A binder for this GIY-YIG domain-containing protein faces a mixed surface, where valine, methionine and tryptophan side chains lie among arginines and acidic residues. Covering nonpolar groups is usually rewarded, but taking water away from the charges beside them has a cost.

All structures and binding effects described here were computed, and none was measured.

Target sequence: MNSWFVYLLVTEEGQTYVGATVDPDRRLRQHNGLIVGGARATAARVGQGLVWRRMCYVSGFPDNHAALQFEWRWKSLSRKKDLQGLDPVSRRMEALQQLLALDRPTSRAEPYSSYEGEGPVVHWE

Starting binder, the first parent sequence: NRAELLAKFEAYKARLLYYREVLGVPEYFILMLLRRATRALERGSDSYVRDPGSSDDSDDDDQ

In silico complex, binder last:
Amino acid sequence: MNSWFVYLLVTEEGQTYVGATVDPDRRLRQHNGLIVGGARATAARVGQGLVWRRMCYVSGFPDNHAALQFEWRWKSLSRKKDLQGLDPVSRRMEALQQLLALDRPTSRAEPYSSYEGEGPVVHWE
Amino acid sequence: NRAELLAKFEAYKARLLYYREVLGVPEYFILMLLRRATRALERGSDSYVRDPGSSDDSDDDDQ
Repeated sequence: MNSWFVYLLVTEEGQTYVGATVDPDRRLRQHNGLIVGGARATAARVGQGLVWRRMCYVSGFPDNHAALQFEWRWKSLSRKKDLQGLDPVSRRMEALQQLLALDRPTSRAEPYSSYEGEGPVVHWE
Repeated sequence: NRAELLAKFEAYKARLLYYREVLGVPEYFILMLLRRATRALERGSDSYVRDPGSSDDSDDDDQ
């Protein structure tokens, strides 16, 4: 069973992207257009001459479902009205702090305390 | 307008310093963003706070 990660990418112009993957390094190459399989929005920035860099990734998920729930909530919190006055990177950082302060990412998710480890763990790049 | 631009910049700078010191965001990213914001301020702009279409693409194709 593969480990799943949720990650945050940033360009030098401050654009952000949140995603989930079993292989953060290969996924970064996909987003930067070095291999096929990137996302439409990340490819658009590469076409403008920008480069995606991974600011952090989150580990500790028991399966892909838990990682995808975390990813969804990170994106959802980033868009909430209380964060609308912030730049894109700040929205992602404030949303991450809020998400880690919850006991679970969504109402239907298993609580972090039920994960076999310490729950979600952030790794800064 | 000038005072508003400076207030926005100082708030942004303080927030970036918080991310560095408290969250541990690597210095490379903090300096990159601060340099961009400084250049915008020198041009009389707050363009660094605009979201030019960040993606929320959802799924990884690794299964």

## Round 1: Positions 57 and 58

Asp57Asn + Ser58Arg, in the binder's third helix, was predicted to leave binding about the same. Both old residues only grazed target Lys75, and neither new one found a lasting partner, so there was probably little to lose. The parent sequence was kept.

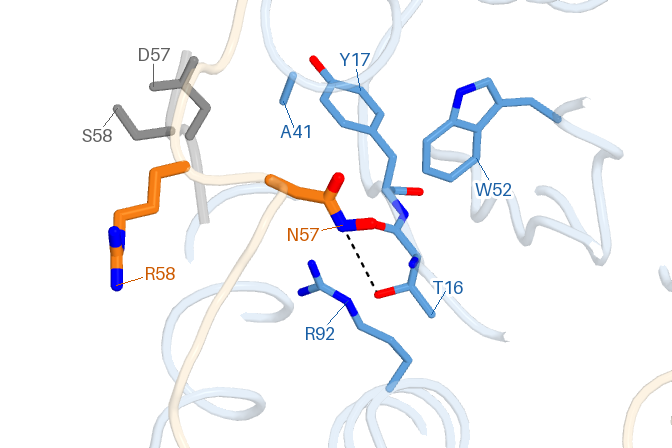
Asp57Asn + Ser58Arg near target Tyr17, Ala41 and Arg92, with old side chains gray, new ones orange and target residues blue. In every panel, a dashed line is a polar contact in that particular model; the discussion ignores those that don't recur across predictions.

## Round 2: Positions 12 and 56

Tyr12Phe + Asp56Asn was computed to be favorable and became the parent sequence. In the binder's first helix, Phe12 lay against target Asp87 as tyrosine had. In the third, Asn56 gave up a salt bridge to target Arg92. Elsewhere, binder Phe29 reached target Val10, and binder Arg36 and Pro52 met target Gly14. This added packing may have outweighed the lost polar contacts, but neither replacement could be credited alone.

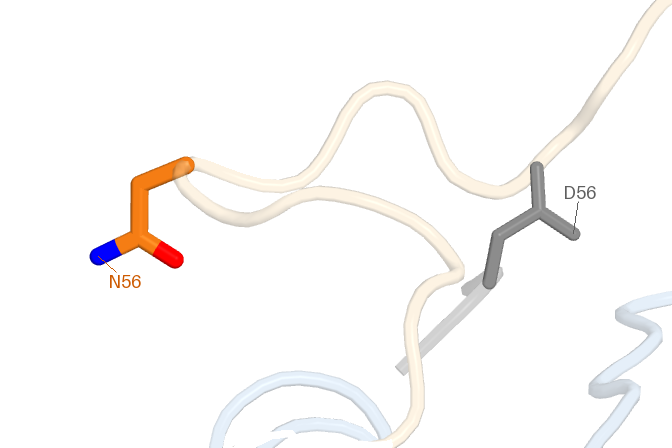
Asp56Asn, with no target residue near enough to be drawn.

## Round 3: Positions 49, 52 and 55

Val49Ala + Pro52Ser + Ser55Asp was predicted to weaken binding and was dropped. Binder positions 49 and 55 were marginal before and after. The loop's Pro52, however, had rested against target Gly14, Gln15 and Pro88, with a backbone hydrogen bond to Arg45, whereas serine only brushed Pro88. Losing proline's rigid ring plausibly loosened the loop.

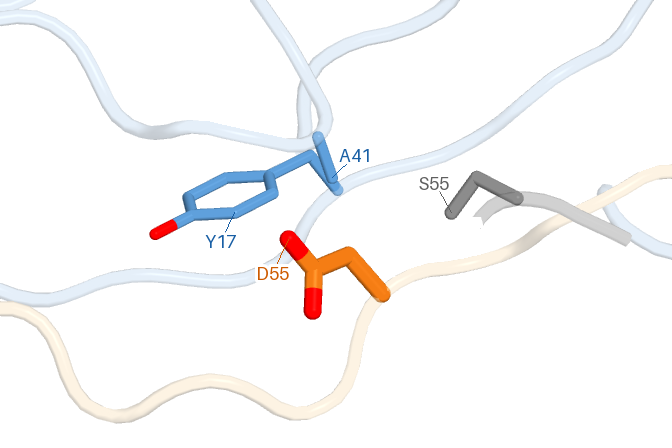
Ser55Asp beside target Tyr17 and Ala41.

## Round 4: Positions 19 and 50

Tyr19Arg + Arg50Asn was computed to be strongly unfavorable, and the parent sequence stood. The variant could not be placed reliably on the target. In the first helix, Tyr19 had covered target Ser90 and Met93 and hydrogen-bonded to Glu94, while the loop's Arg50 hardly reached target Pro88. The loss of tyrosine was therefore the likelier cause.

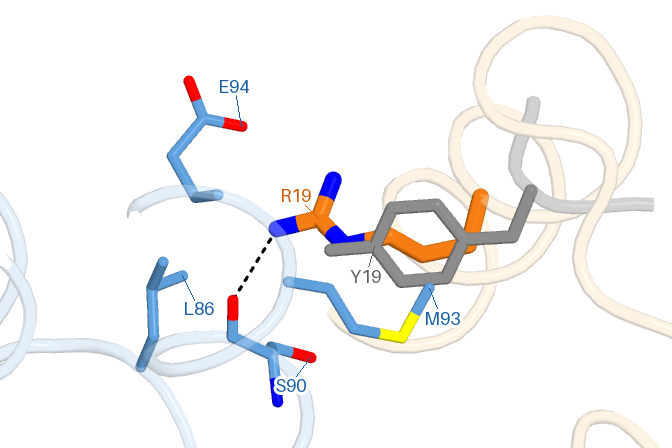
Tyr19Arg with target Ser90, Met93 and Glu94.

## Round 5: Positions 53, 57 and 62

Predicted binding weakened with Gly53Tyr + Asp57Phe + Asp62Val, which was set aside. The loop's Tyr53 now leaned on target Arg45, and third-helix position 57, previously marginal, met target Ser78, Pro88, Arg91 and Arg92. Position 62 stayed free. However, the binder's packing against target Val10 and Gly14 was lost. New aromatic contacts on a largely basic patch may have been a poor exchange.

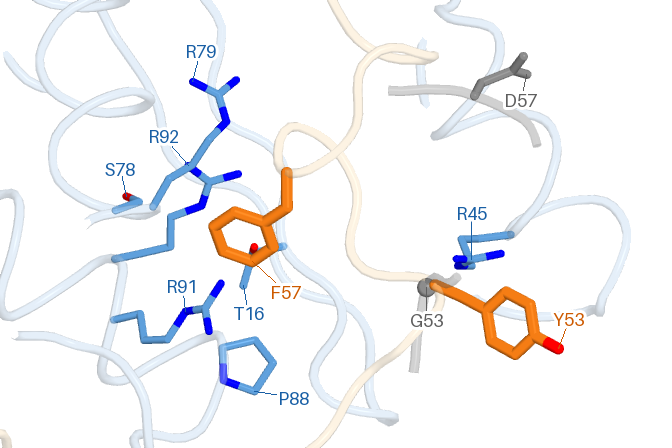
Gly53Tyr + Asp57Phe among target Arg45, Pro88, Arg91 and Arg92.

## Round 6: Positions 15, 36 and 61

Arg15Ala + Arg36Asn + Asp61Ala was predicted to weaken binding greatly and was not kept. Each binder helix lost polar contacts. Arg15 had formed a salt bridge with target Asp87 and a hydrogen bond with Ser90. Arg36 had bonded to the backbone of target Glu13, and Asp61 had engaged target Tyr17 and Arg27. The replacements made faint contact at most, and the binder shifted. The shorter side chains probably could not reach these partners.

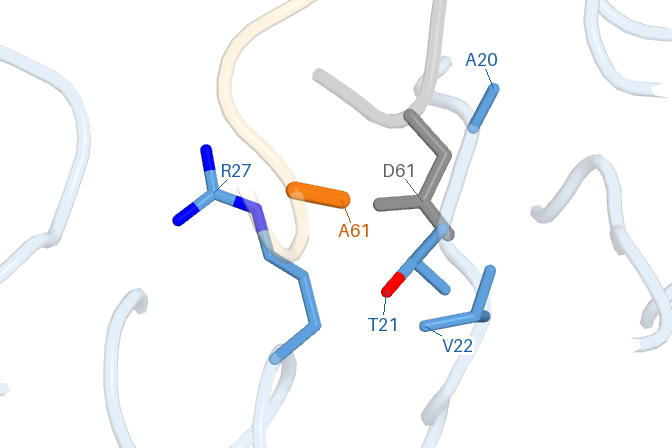
Asp61Ala near target Thr21, Val22 and Arg27.

## Round 7: Positions 33, 51 and 57

The computed effect of Leu33Arg + Asp51Pro + Asp57Ser was strongly unfavorable, leaving the parent sequence unchanged. No dependable complex emerged. Leu33 in the second helix had touched target Val89, the loop's Asp51 had paired with target Arg91, and Asp57 had been peripheral. A charge beside valine or a proline constraining the loop could each have done harm.

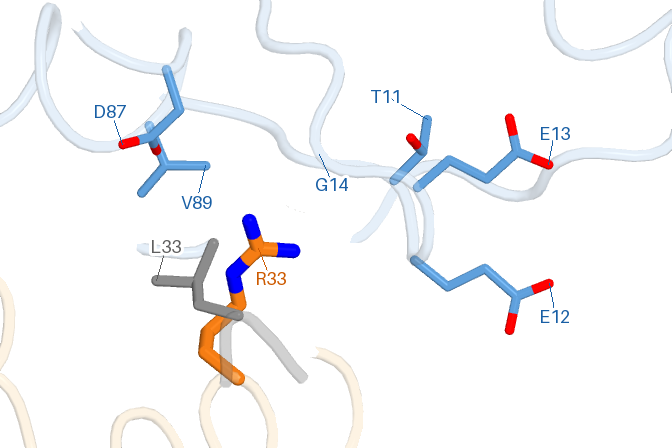
Leu33Arg with target Glu12, Gly14 and Val89.

## Round 8: Positions 28, 33 and 61

Tyr28Lys + Leu33Tyr + Asp61Arg was predicted to strengthen binding, and all three replacements were carried forward. The binder settled differently. Where Leu33 had reached only target Val89, Tyr33 also covered target Val10, Glu12 and Gly14 and hydrogen-bonded to the backbone of Thr11. A broad ring with a polar tip seems well suited to this mixed patch.

Also in the second helix, Lys28 traded tyrosine's contacts with target Arg53 for a hydrogen bond to the backbone of target Glu125, despite lying near the arginine's positive charge. Arg61 left target Tyr17 and Arg27, but the replacement also removed a negative charge from beside target Glu71. The separate contributions were not resolved.

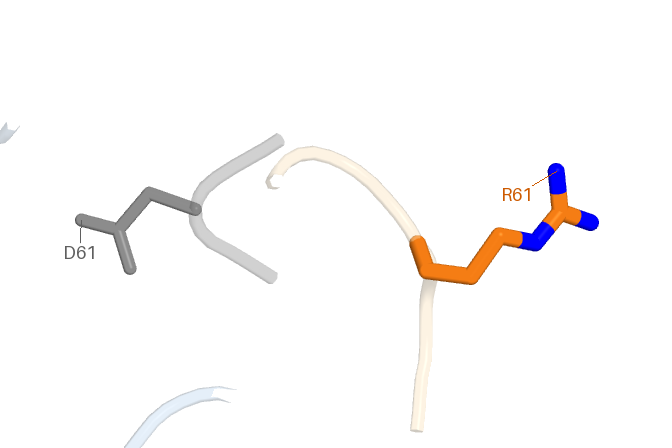
Asp61Arg, with no target residue close enough to appear.

## Round 9: Positions 23 and 51

Leu23Trp + Asp51Ala was computed to be unfavorable and was discarded. In the first helix, Trp23 kept leucine's contacts with target Met93, Gln97 and Trp124 and added Leu100. Yet binder Tyr18 and Tyr19 lost packing against target Gln97 and Glu94, suggesting that the larger ring displaced its neighbors. Ala51 also lost the salt bridge to target Arg91.

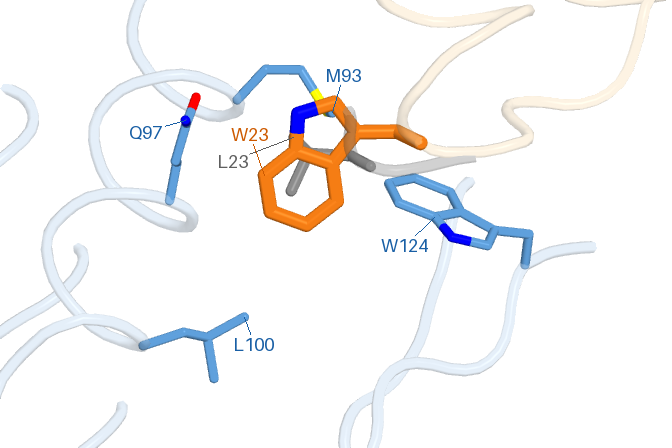
Leu23Trp among target Met93, Gln97, Leu100 and Trp124.

## Round 10: Position 51

Asp51Gly was computed to be roughly neutral, so the parent sequence stayed. The loop lost its salt bridge to target Arg91, and glycine merely skimmed target Pro88. Salt bridges often add little when water can satisfy both charges. This result also pointed to tryptophan as the likelier problem in round 9.

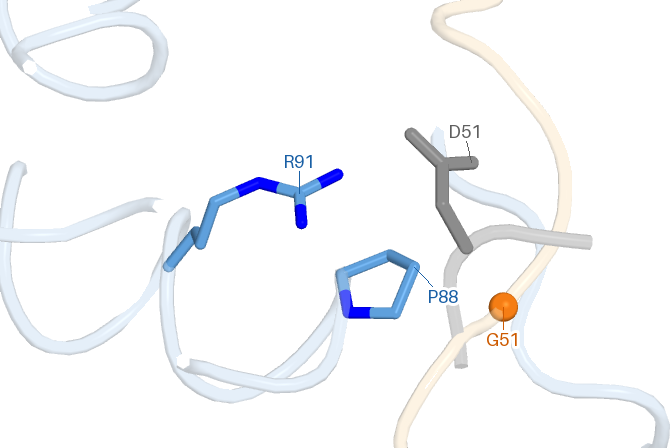
Asp51Gly beside target Pro88 and Arg91.

## Round 11: Positions 29, 50 and 59

With Phe29Met + Arg50Phe + Asp59Tyr, predicted binding weakened sharply, and the variant was dropped. Its placement was too uncertain to interpret. In the second helix, Phe29 had sat against target Val10 and Met55, while binder positions 50 and 59 had made only glancing contact. Suspicion thus fell on exchanging the ring at 29 for a flexible chain.

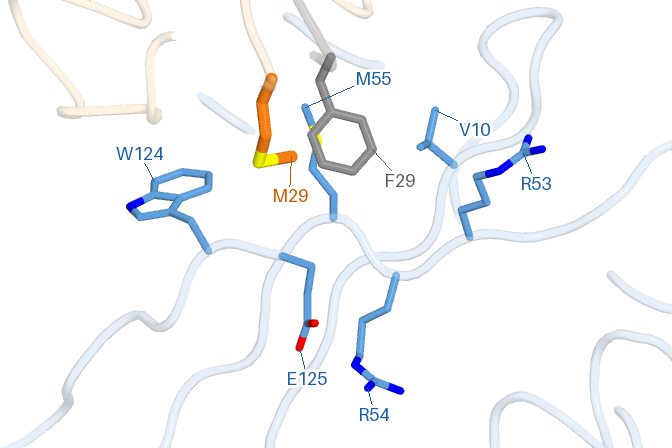
Phe29Met with target Val10, Met55 and Trp124.

## Round 12: Positions 29, 52 and 55

Phe29Asp + Pro52Lys + Ser55Glu was computed to be highly unfavorable and was not retained. Again there was no trustworthy complex. Aspartate would put a charge against nonpolar target Val10 and Met55, and lysine removed the proline ring that had met target Gln15 and Pro88. Either seemed a likelier cause than changing the binder's peripheral Ser55.

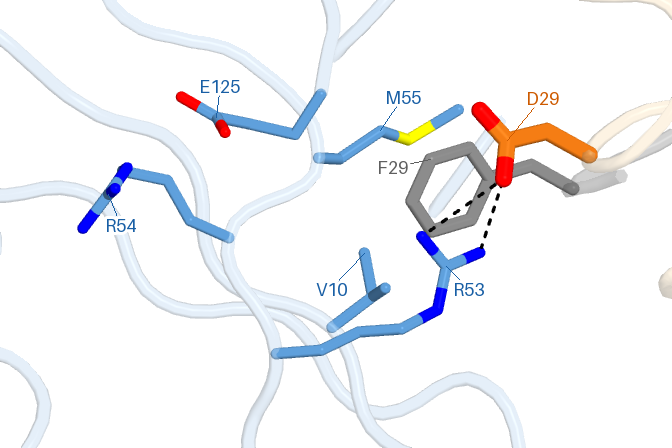
Phe29Asp with target Val10, Arg53 and Met55.

## Round 13: Positions 12, 26 and 29

Phe12Ala + Pro26Ile + Phe29Met was predicted to weaken binding severely, so the parent sequence remained. The binder lost the rings that had faced target Asp87, Trp124 and the Val10 and Met55 patch, respectively, and could not be positioned with confidence. Phe29Met was shared with round 11, which was suggestive but did not isolate it.

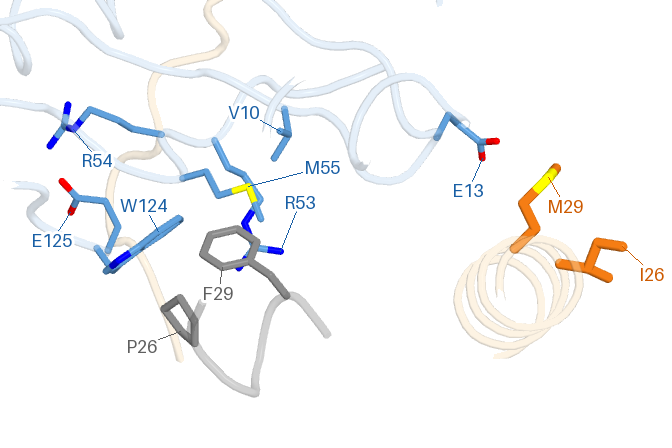
Pro26Ile + Phe29Met near target Val10, Met55 and Trp124, overlaid on the earlier design's pose.

## Round 14: Position 29

On its own, Phe29Ile was computed to be strongly unfavorable and was rejected. Isoleucine left target Val10 and Met55 for Trp124, the binder moved, and its Tyr18 lost hold of target Gln97. Hydrophobicity alone was apparently insufficient. Together with the methionine and aspartate variants, this suggested that the patch needed phenylalanine's flat shape and reach.

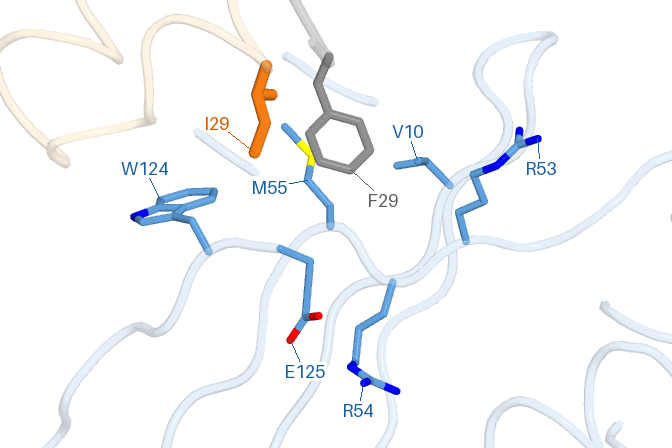
Phe29Ile among target Val10, Met55 and Trp124.

## Round 15: Position 12

Phe12Tyr, which restored the starting residue, was predicted to strengthen binding and entered the parent sequence. Both rings lay against target Asp87, and binder Phe29 gained contact with target Arg53. A hydroxyl may suit the polar surroundings, but the local contacts did not explain the gain. In hindsight, Asp56Asn may have driven round 2, although the surrounding sequence had since changed.

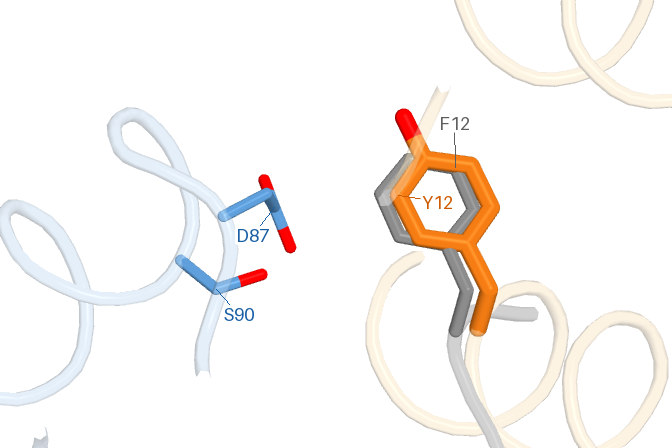
Phe12Tyr beside target Asp87 and Ser90.

## Round 16: Positions 23 and 56

Leu23Lys + Asn56His was computed to be very unfavorable and was not adopted. Lys23 formed a salt bridge with target Glu94 and hydrogen bonds with Gln97 and the Met93 backbone, but lost leucine's packing against Met93 and Trp124. Binder Tyr18 and Tyr19 also lost contacts, while position 56 went from faint contact to nothing lasting. The new polar bonds apparently could not repay the lost nonpolar burial.

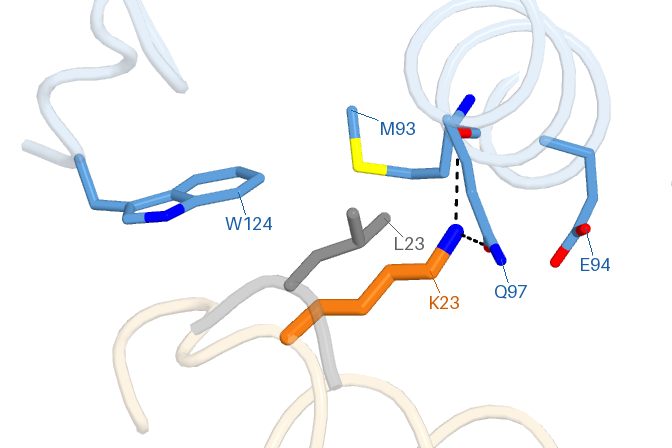
Leu23Lys among target Met93, Glu94, Gln97 and Trp124.

## What the predictions favor

The best design carried Tyr28Lys + Leu33Tyr + Asp56Asn + Asp61Arg and was predicted to bind far better than the start, with a confidently modelled interface.

Final sequence: NRAELLAKFEAYKARLLYYREVLGVPEKFILMYLRRATRALERGSDSYVRDPGSSNDSDDRDQ

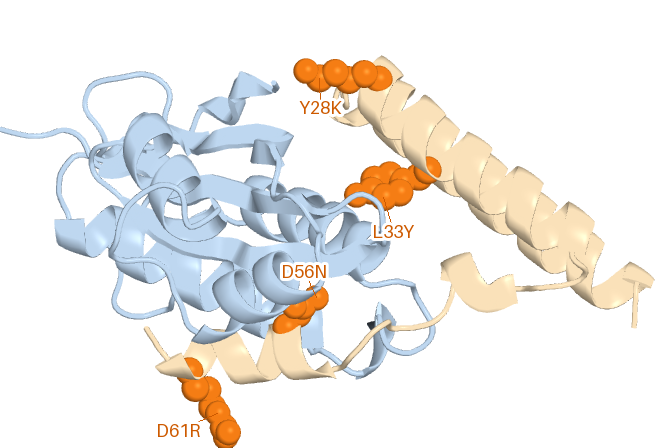
The final complex, with the target pale blue, the binder pale orange and side chains that differ from the start as orange spheres.

The predictions favor a closely fitted nonpolar center, with phenylalanine at binder position 29 against target Val10 and Met55, and leucine at 23 against target Met93 and Trp124. Around it they favor tyrosines that combine packing with hydrogen bonding, at 19 facing target Ser90, Met93 and Glu94, and at 33 spanning target Val10 and Val89. Near target Asp87, they favor tyrosine at 12 and arginine at 15. The better designs also kept binder Pro26 by target Trp124, Arg36 by target Glu13, and Pro52 by target Gln15 and Pro88. Of these preferences, only those at 12 and 29 rest on single replacements.

The predictions argue against removing the ring at 29 and, less directly, against charges at 19, 23 or 33 and extra bulk at 23. They give little reason to chase contacts at the edge, where the salt bridge from binder position 51 was dispensable and a variant with added aromatic rings fared worse.